The target is the DUF4911 domain-containing protein from Syntrophotalea acetylenica.

Target sequence: MLDKRWYVVSRRDIGYLRFILESYDGLLFMRTVDAATGTIEVGFHPSRRQDALALLHALSDEVGLAPADPPRLTDPPVV

Starting antibody Fv, numbered sequentially along each chain: VH: QVQLQESGPGLVKPSETLSLTCSVSGGSISSGVWTWIRQPPGKGLEWVGYILYLGGTKYNPSLKSRITISVAPSKNHFSLELTSMTAADTAVYYCARLTFSGLDDSNYWGQGTLVTVSS VL: DIVMTQSPVSLPVTPGEPASISCNSSQSLVDSDGIRYLDWYLQKPGQSPKLMIYLASDRAFGVPDRFSGSGSGTDFTLKISRVEAEDVGVYYCMQWRKLPLTFGPGTRVDIK

Predicted starting complex, target first:
């Protein structure tokens, strides 16, 4: 099972970020959730979590990597 | 202001190893794609390989196992070794920081250094 | 490898007139993310290459608005609406959709 994190980045940075993340063979798996908003999903194995998060942290200022909530599935009922 | 400068021998004998260093000043080696690109005299550009700050590397398969790129962040430079040099490797060698983005202060190229392979 | 080609090989221009350079790739440079992985560089005489256009159509910082890029798939174009003397040099397209990074053979723009 992959751990997953979601981020918002500029559309201009999606390709660069994917290019960078794929250069670390098998550490991170990226997909674009919504190209128009710049929402991406990043997956990594739990055994590699510390290394994966360290890389994401190191990139955060360069690419404006902003943490985001998981994609919405269903709104909770109003109480 | 960030500046990149290639250094190394301008003349290499056939079968010997080229060793080039790219020195970075006015900034530090951190994020970005730290890249070697070469240009044979009068010809086009060829990507050699790159290294990322945390050690990820990718090399041009046409040069196969002849390439080693390394980074020394504490010394603020990165280097290229290219083994088994031949006349086909004669080129101007550039080091560059690339982000594949046209934002201000995001891409830098060295001036290039000519390396000639001569018997 | 993605093979890049360019036309024309040489483009003599009169200052103030438009110029158009074509770049073709052997494979689509548009990935499933909708991004076009095509950049344009200018190498002025005696200088290292300089990024002019990135992501097919975005002007790099400081590049005049007389430069524009267009295209998708395998066919891309760089246009200069009114050529100036400082625009002389060799223009290269470069793809970064797949490794190895590959450049077009270049188009030489000269003042005639």
């Amino acid at each position: 099972m992959l751990d997953k994190r979601w981020y918002v980045v500029s559309r201009r940075d999606i390709g660069y970020l994917r290019f960078i993340l794929e250069s670390y063979d098998g550490l991170l798996f990226m997909r674009t959730v919504d190209a128009a908003t710049g929402t991406i999903e990043v997956g990594f194995h739990p055994s590699r979590r510390q290394d994966a998060l360290a890389l994401l942290h190191a990139l955060s200022d360069e690419v404006g990597l902003a943490p985001a909530d998981p994609p919405r599935l269903t709104d909770p009922p109003v109480v | 202001q960030v500046q990149l400068q290639e250094s190394g021998p301008g003349l290499v004998k056939p079968s010997e190893t080229l060793s080039l260093t790219c020195s970075v000043s006015g900034g530090s080696i951190s994020s970005g794609v730290w890249t070697w690109i070469r240009q044979p005299p009068g010809k086009g550009l060829e990507w050699v390989g790159y290294i990322l700050y945390l050690g990820g590397t990718k090399y041009n398969p046409s040069l196969k196992s002849r390439i080693t790129i390394s980074v020394a962040p504490s010394k603020n430079h990165f280097s290229l070794e290219l083994t088994s040099m031949t006349a086909a490797d004669t080129a101007v060698y550039y080091c560059a920081r690339l982000t594949f983005s046209g934002l201000d202060d995001s891409n830098y190229w060295g001036q290039g250094t000519l390396v000639t392979v001569s018997s | 490898d993605i093979v890049m080609t360019q036309s024309p090989v040489s483009l003599p221009v009169t200052p103030g007139e438009p110029a158009s350079i074509s770049c073709n790739s052997s494979q689509s440079l548009v990935d499933s993310d909708g991004i076009r992985y095509l950049d344009w560089y200018l190498q002025k005489p005696g200088q290292s290459p300089k990024l002019m256009i990135y992501l097919a159509s975005d002007r790099a910082f400081g590049v005049p608005d007389r430069f524009s890029g267009s295209g998708s798939g395998t066919d891309f174009t760089l246009k200069i609406s009114r050529v100036e003397a400082e625009d002389v040099g060799v223009y290269y397209c470069m793809q970064w959709r797949k490794l190895p990074l590959t450049f077009g053979p270049g188009t030489r723009v000269d003042i005639k």

All structures and outcomes here are computed predictions, and none is a laboratory measurement.

Round 1, VH L52I + VL D33W, is predicted to diminish binding relative to the starting design, which stays the baseline. VL Trp33 reaches target Ile14, Thr32 and Ala35 but gives up the aspartate's salt bridge to target Arg18. VH Ile52 keeps leucine's contacts with target Ile20 and Tyr24 and loses Ser23. The new packing may not repay the lost charge pair, though either mutation could be responsible.

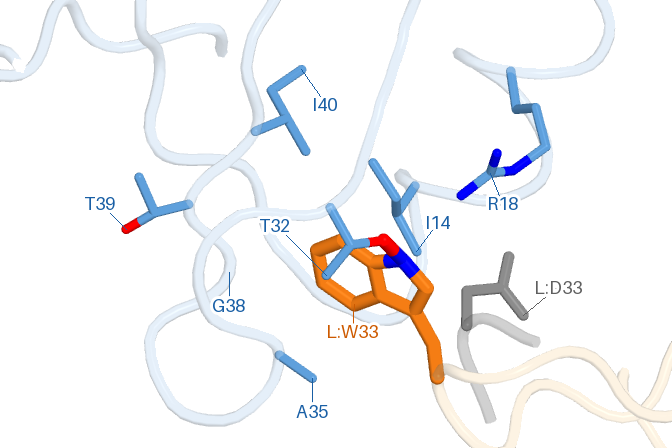
VL D33W, with the old side chain in gray, the new one in orange, and target residues including Ile14, Arg18, Thr32 and Ala35 in blue. Dashes in these pictures mark polar contacts in a single prediction; the description keeps to bonds found in a majority of the models.

Round 2 tries VL D31E + VL L99I, which is predicted to be neutral and is not kept. VL Asp31 forms a salt bridge with target Arg18, whereas the longer glutamate only grazes it. VL Ile99 rests against target Phe19 as leucine does, suggesting that either aliphatic shape suits this ring.

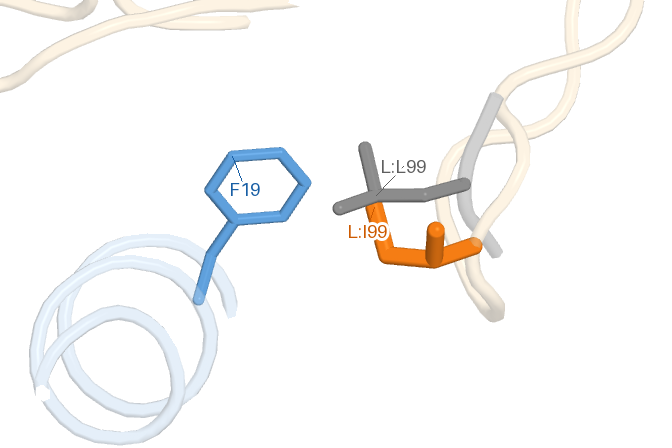
VL L99I beside target Phe19.

In round 3, VH T99S, predicted affinity falls. The threonine in CDR-H3 packs against target Tyr16, while serine only brushes Tyr16 and Glu62. The backbone hydrogen bond from VH Gly32 to target Tyr16 also goes. Since serine retains the hydroxyl, threonine's methyl group probably supplies useful packing.

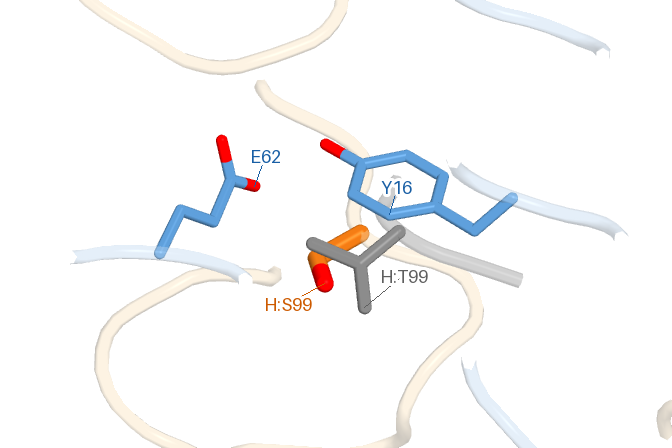
VH T99S with target Tyr16 and Glu62.

Round 4, VL Y37F + VL D58M, ranks far worse. In the baseline, VL Tyr37 lies against target Gly15 and hydrogen-bonds to Arg18, while VL Asp58 has no stable contact. Phenylalanine cannot make that bond, but the variant has no reliable modelled placement, so the cause remains open.

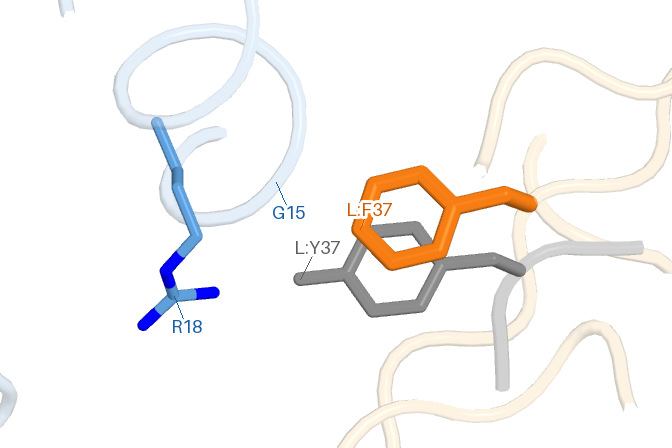
VL Y37F with target Gly15 and Arg18.

With VL Y37T + VL Y54E in round 5, predicted affinity is about unchanged, and the baseline stays. The short VL Thr37 loses steady contact with the target, and VL position 54 skims target Arg12 as either residue. VL Asp33 gains contacts with target Ile14 and Thr32, perhaps compensating. The hydrogen bond from VL Tyr37 appears dispensable here, so its loss alone is an unlikely explanation for round 4.

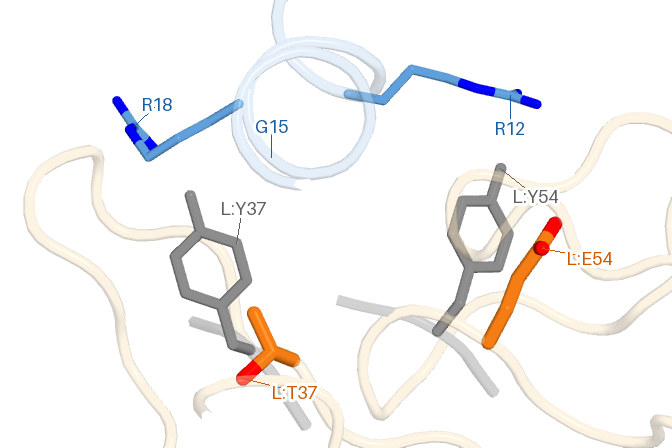
VL Y37T + VL Y54E with target Arg12, Gly15 and Arg18.

Round 6 makes VH Y50R, and the modelled interaction gets much weaker. VH Tyr50 packs against target Phe19 and Ser23 and hydrogen-bonds to the serine. With arginine, no dependable complex emerges. A plausible reason is the cost of burying a charge beside the nonpolar ring of target Phe19.

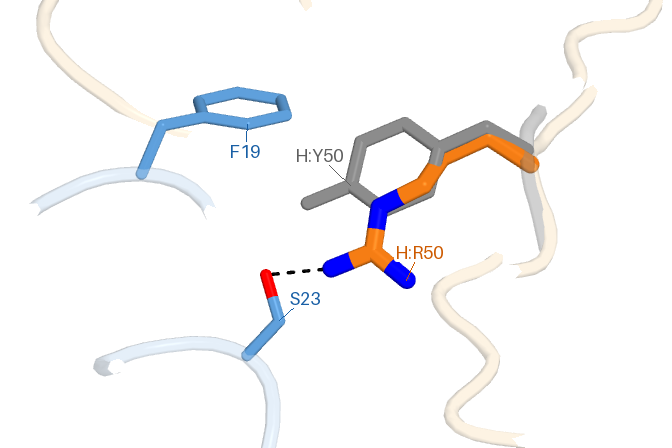
VH Y50R with target Phe19 and Ser23.

Round 7, VH F100Y + VL D33E, is predicted to boost binding and becomes the baseline. VL Glu33 keeps the salt bridge to target Arg18, adds a backbone hydrogen bond with Arg11, and both touches and hydrogen-bonds to Thr32. Its extra methylene seems to add reach while preserving the charge. VH Tyr100 trades phenylalanine's packing on target Tyr16 and Phe19 for glancing contacts, while VH Thr99 gains hydrogen bonds to target Tyr16 and Glu62. The two mutations' contributions cannot be separated.

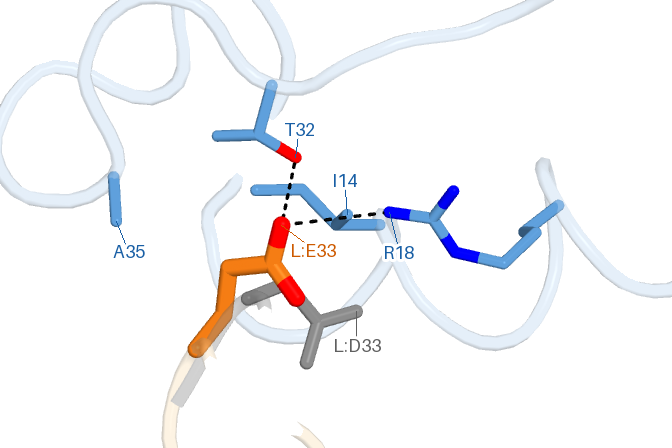
VL D33E with target Ile14, Arg18, Thr32 and Ala35.

Round 8 introduces VH Y100L + VL Y54K, and predicted affinity falls sharply. In the new baseline, VH Tyr100 skirts target Arg12, Asp13 and Tyr16, and VL Tyr54 hydrogen-bonds to target Arg12. Lysine might repel that arginine, but the variant cannot be placed confidently, and the leucine may share the blame.

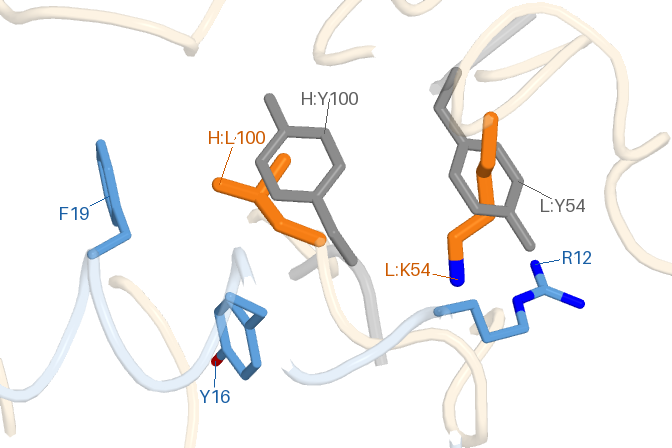
VH Y100L + VL Y54K with target Arg12, Tyr16 and Phe19.

Round 9, VL E33R, is predicted to be strongly deleterious. It reverses the charge of a residue that pairs with target Arg18 and also contacts Arg11 and Thr32. There is no trustworthy pose to inspect, but repulsion from this basic patch is a likely cause.

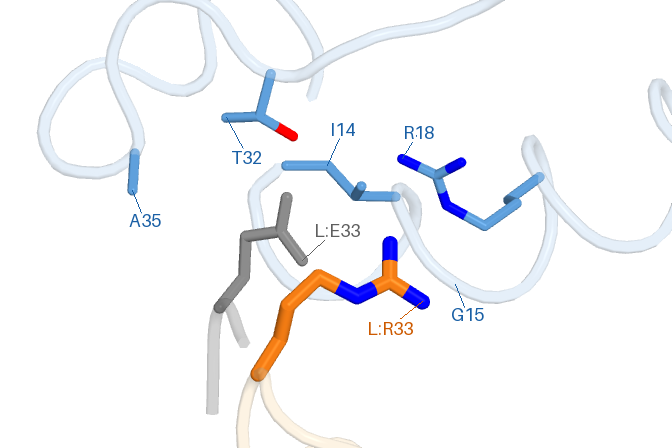
VL E33R with target Ile14, Gly15, Arg18, Thr32 and Ala35.

In round 10, VH Y100N + VL L101V ranks worse than the baseline. VH Asn100 makes firmer contacts than tyrosine, bonding to the backbone of target Arg12 and packing against Tyr16, and VL Val101 still meets target Phe19. However, VH Thr99 loses its hydrogen bonds to target Tyr16 and Glu62, which may outweigh those gains.

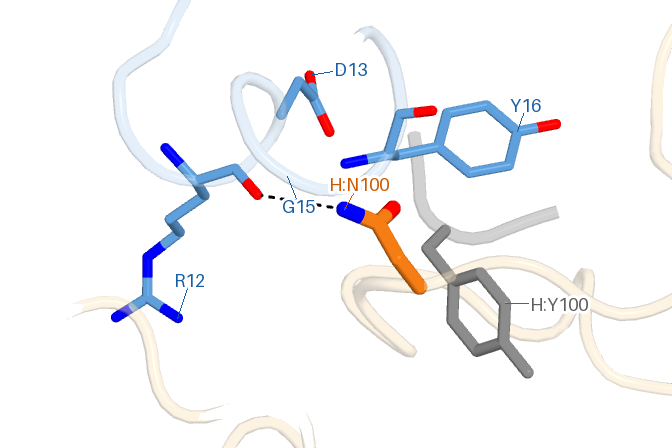
VH Y100N with target Arg12, Asp13, Gly15 and Tyr16.

Round 11, VL L55T + VL W96Y, is predicted to diminish binding greatly. VL Trp96 spans target Gly15, Tyr16 and Phe19, whereas the smaller tyrosine reaches only Phe19. VL Thr55 also loses leucine's contact with target Arg12. A broad indole plausibly suits the helix surface that glycine leaves exposed, although both mutations remove packing.

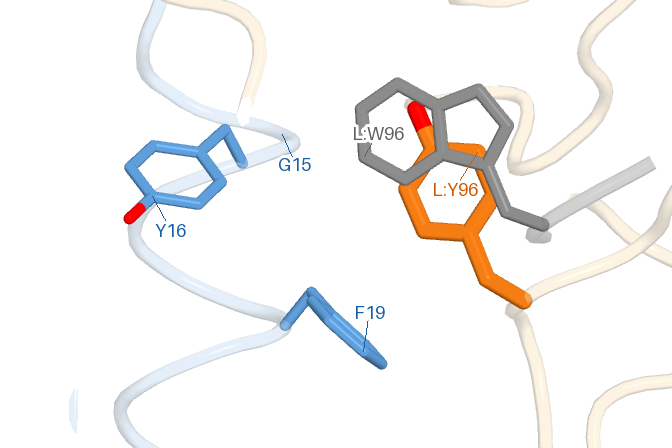
VL W96Y with target Gly15, Tyr16 and Phe19.

With VL L55I + VL L101M in round 12, the modelled interaction gets weaker. VL Met101 preserves the contact with target Phe19, but VL Ile55 only grazes target Arg12, where leucine packs against it. Branching closer to the backbone may fit that arginine less well, though a cost from methionine cannot be excluded.

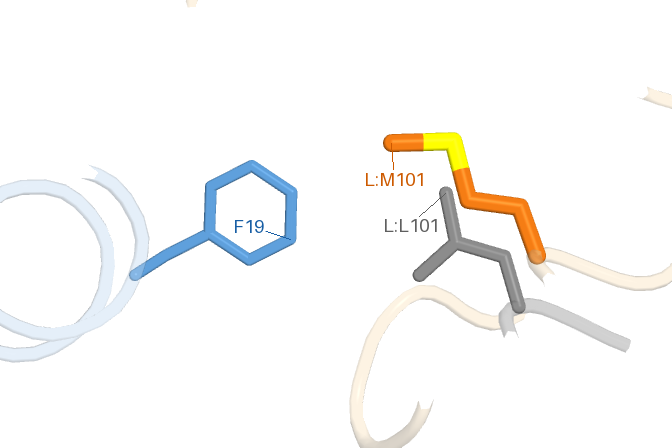
VL L101M beside target Phe19.

Round 13 brings VH L52M + VH Y100R, and predicted affinity rises, so both join the baseline. VH Met52 adds target Ile20 to the Ser23 and Tyr24 contacts that leucine makes at this stage. VH Arg100 packs against target Tyr16, which tyrosine only brushes. Nearby, VH Tyr53 gains a hydrogen bond to target Tyr16 as VH Thr99 loses its own, and VH Leu54 reaches target Ala58. Long, flexible side chains may settle better against this helix, but neither mutation is tested alone.

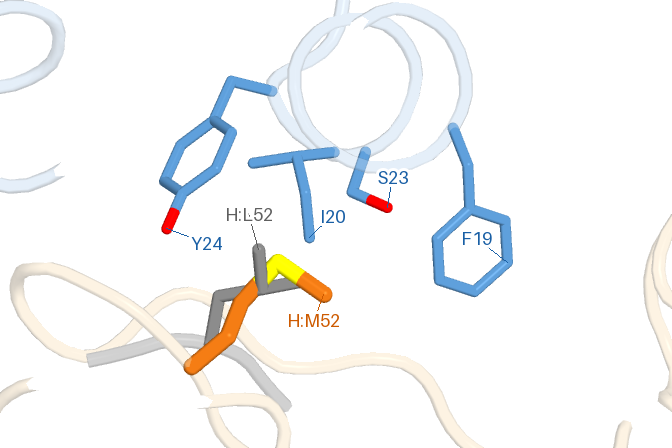
VH L52M with target Phe19, Ile20, Ser23 and Tyr24.

Round 14, VH L103Y + VL L101Y, ranks far worse. VH Leu103 sits against target Glu62 and Val63, and VL Leu101 against target Phe19. The bulkier rings may overcrowd one or both sites, but the variant's placement is too uncertain to show this.

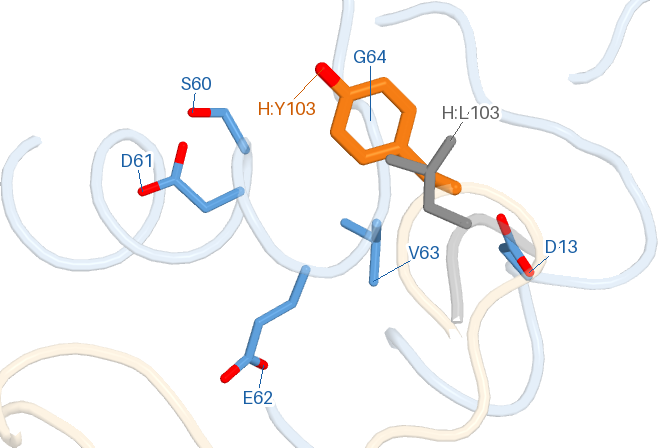
VH L103Y with target Asp13 and the stretch from Ser60 to Gly64.

Round 15, VH Y50M, is predicted to be beneficial and is carried forward. Methionine keeps tyrosine's contact with target Phe19 and drops its hydrogen bond to Ser23. VH Lys58 now bonds to the backbone of target Ser23, and VL Leu99 returns to target Phe19, although VH Met52 loses target Ile20 and VL Leu55 loses target Arg12. Together with round 6, this suggests that VH position 50 needs nonpolar packing more than a hydrogen bond.

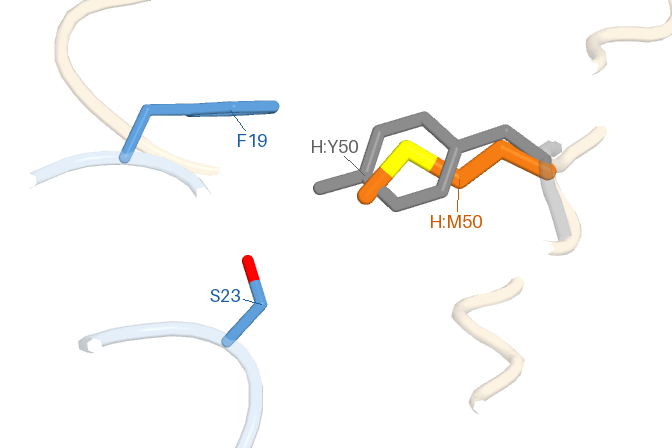
VH Y50M with target Phe19 and Ser23.

In round 16, VH L54Y + VL D58S, the modelled interaction gets far weaker. VH Leu54 nestles against target Ala54, Leu55 and Ala58, but in the variant the pose shifts and the tyrosine meets target Tyr16. VL Ser58 bonds to target Gln50, whereas aspartate lies near Arg12, and VH Tyr53 loses its hold on target Tyr16, Ile20 and Tyr24. The ring may be too large for the leucine's site, although replacing VL Asp58 could also matter, as it might in round 4.

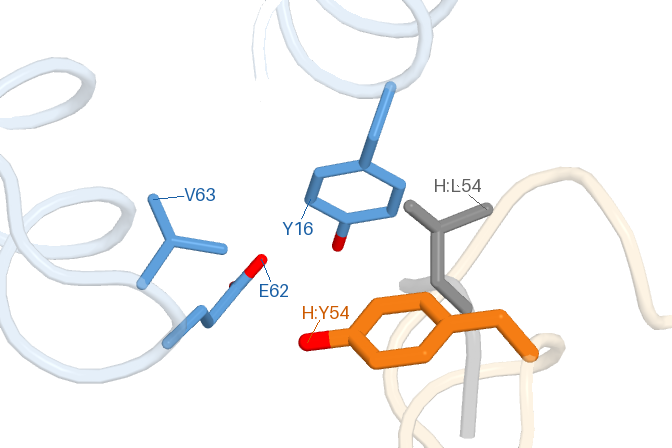
VH L54Y, with the old binder overlaid on the new pose, beside target Tyr16, Glu62 and Val63.

The best design is the baseline from round 15, which differs from the start by VH Y50M + VH L52M + VH F100R + VL D33E. It ranks far better than the starting design, and its interface is predicted with moderate confidence.

Final sequence: VH: QVQLQESGPGLVKPSETLSLTCSVSGGSISSGVWTWIRQPPGKGLEWVGMIMYLGGTKYNPSLKSRITISVAPSKNHFSLELTSMTAADTAVYYCARLTRSGLDDSNYWGQGTLVTVSS VL: DIVMTQSPVSLPVTPGEPASISCNSSQSLVDSEGIRYLDWYLQKPGQSPKLMIYLASDRAFGVPDRFSGSGSGTDFTLKISRVEAEDVGVYYCMQWRKLPLTFGPGTRVDIK

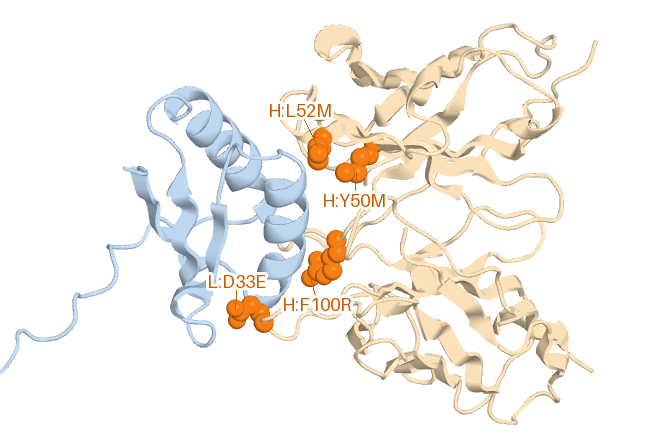
The whole final complex, with the target in pale blue, the binder in pale orange, and side chains that differ from the start as orange spheres.

The predictions favor a binder that covers the target helix from Gly15 to Ser23 with largely nonpolar side chains. Target Phe19 is surrounded by VH Met50 and VL Trp96, Leu99 and Leu101, while target Tyr16 meets the same tryptophan and VH Val33 and Thr99. VH Met52 covers target Ser23 and Tyr24, and VH Tyr53 and Leu54 extend the packing to target Leu55 and Ala58. Methionine at VH 50 and threonine over serine at VH 99 have support from single mutations. VH Met52 and Arg100 are supported only as a pair, and the arginine is not among the final contacts.

Around this core, the models favor complementary charges: VL Asp31 with target Arg18, VH Lys58 with target Asp25, and VH Arg97 with target Glu62. An acidic residue is also preferred at VL 33, although in the final model the glutamate contacts target Arg11 and Thr32 without its earlier salt bridge.

The clearest predicted liabilities are arginine at VH 50 or VL 33. Paired mutations also argue, less directly, against shrinking VL Trp96, replacing VL Leu55 or Asp58, and putting tyrosine in place of the leucines at VH 54, VH 103 or VL 101.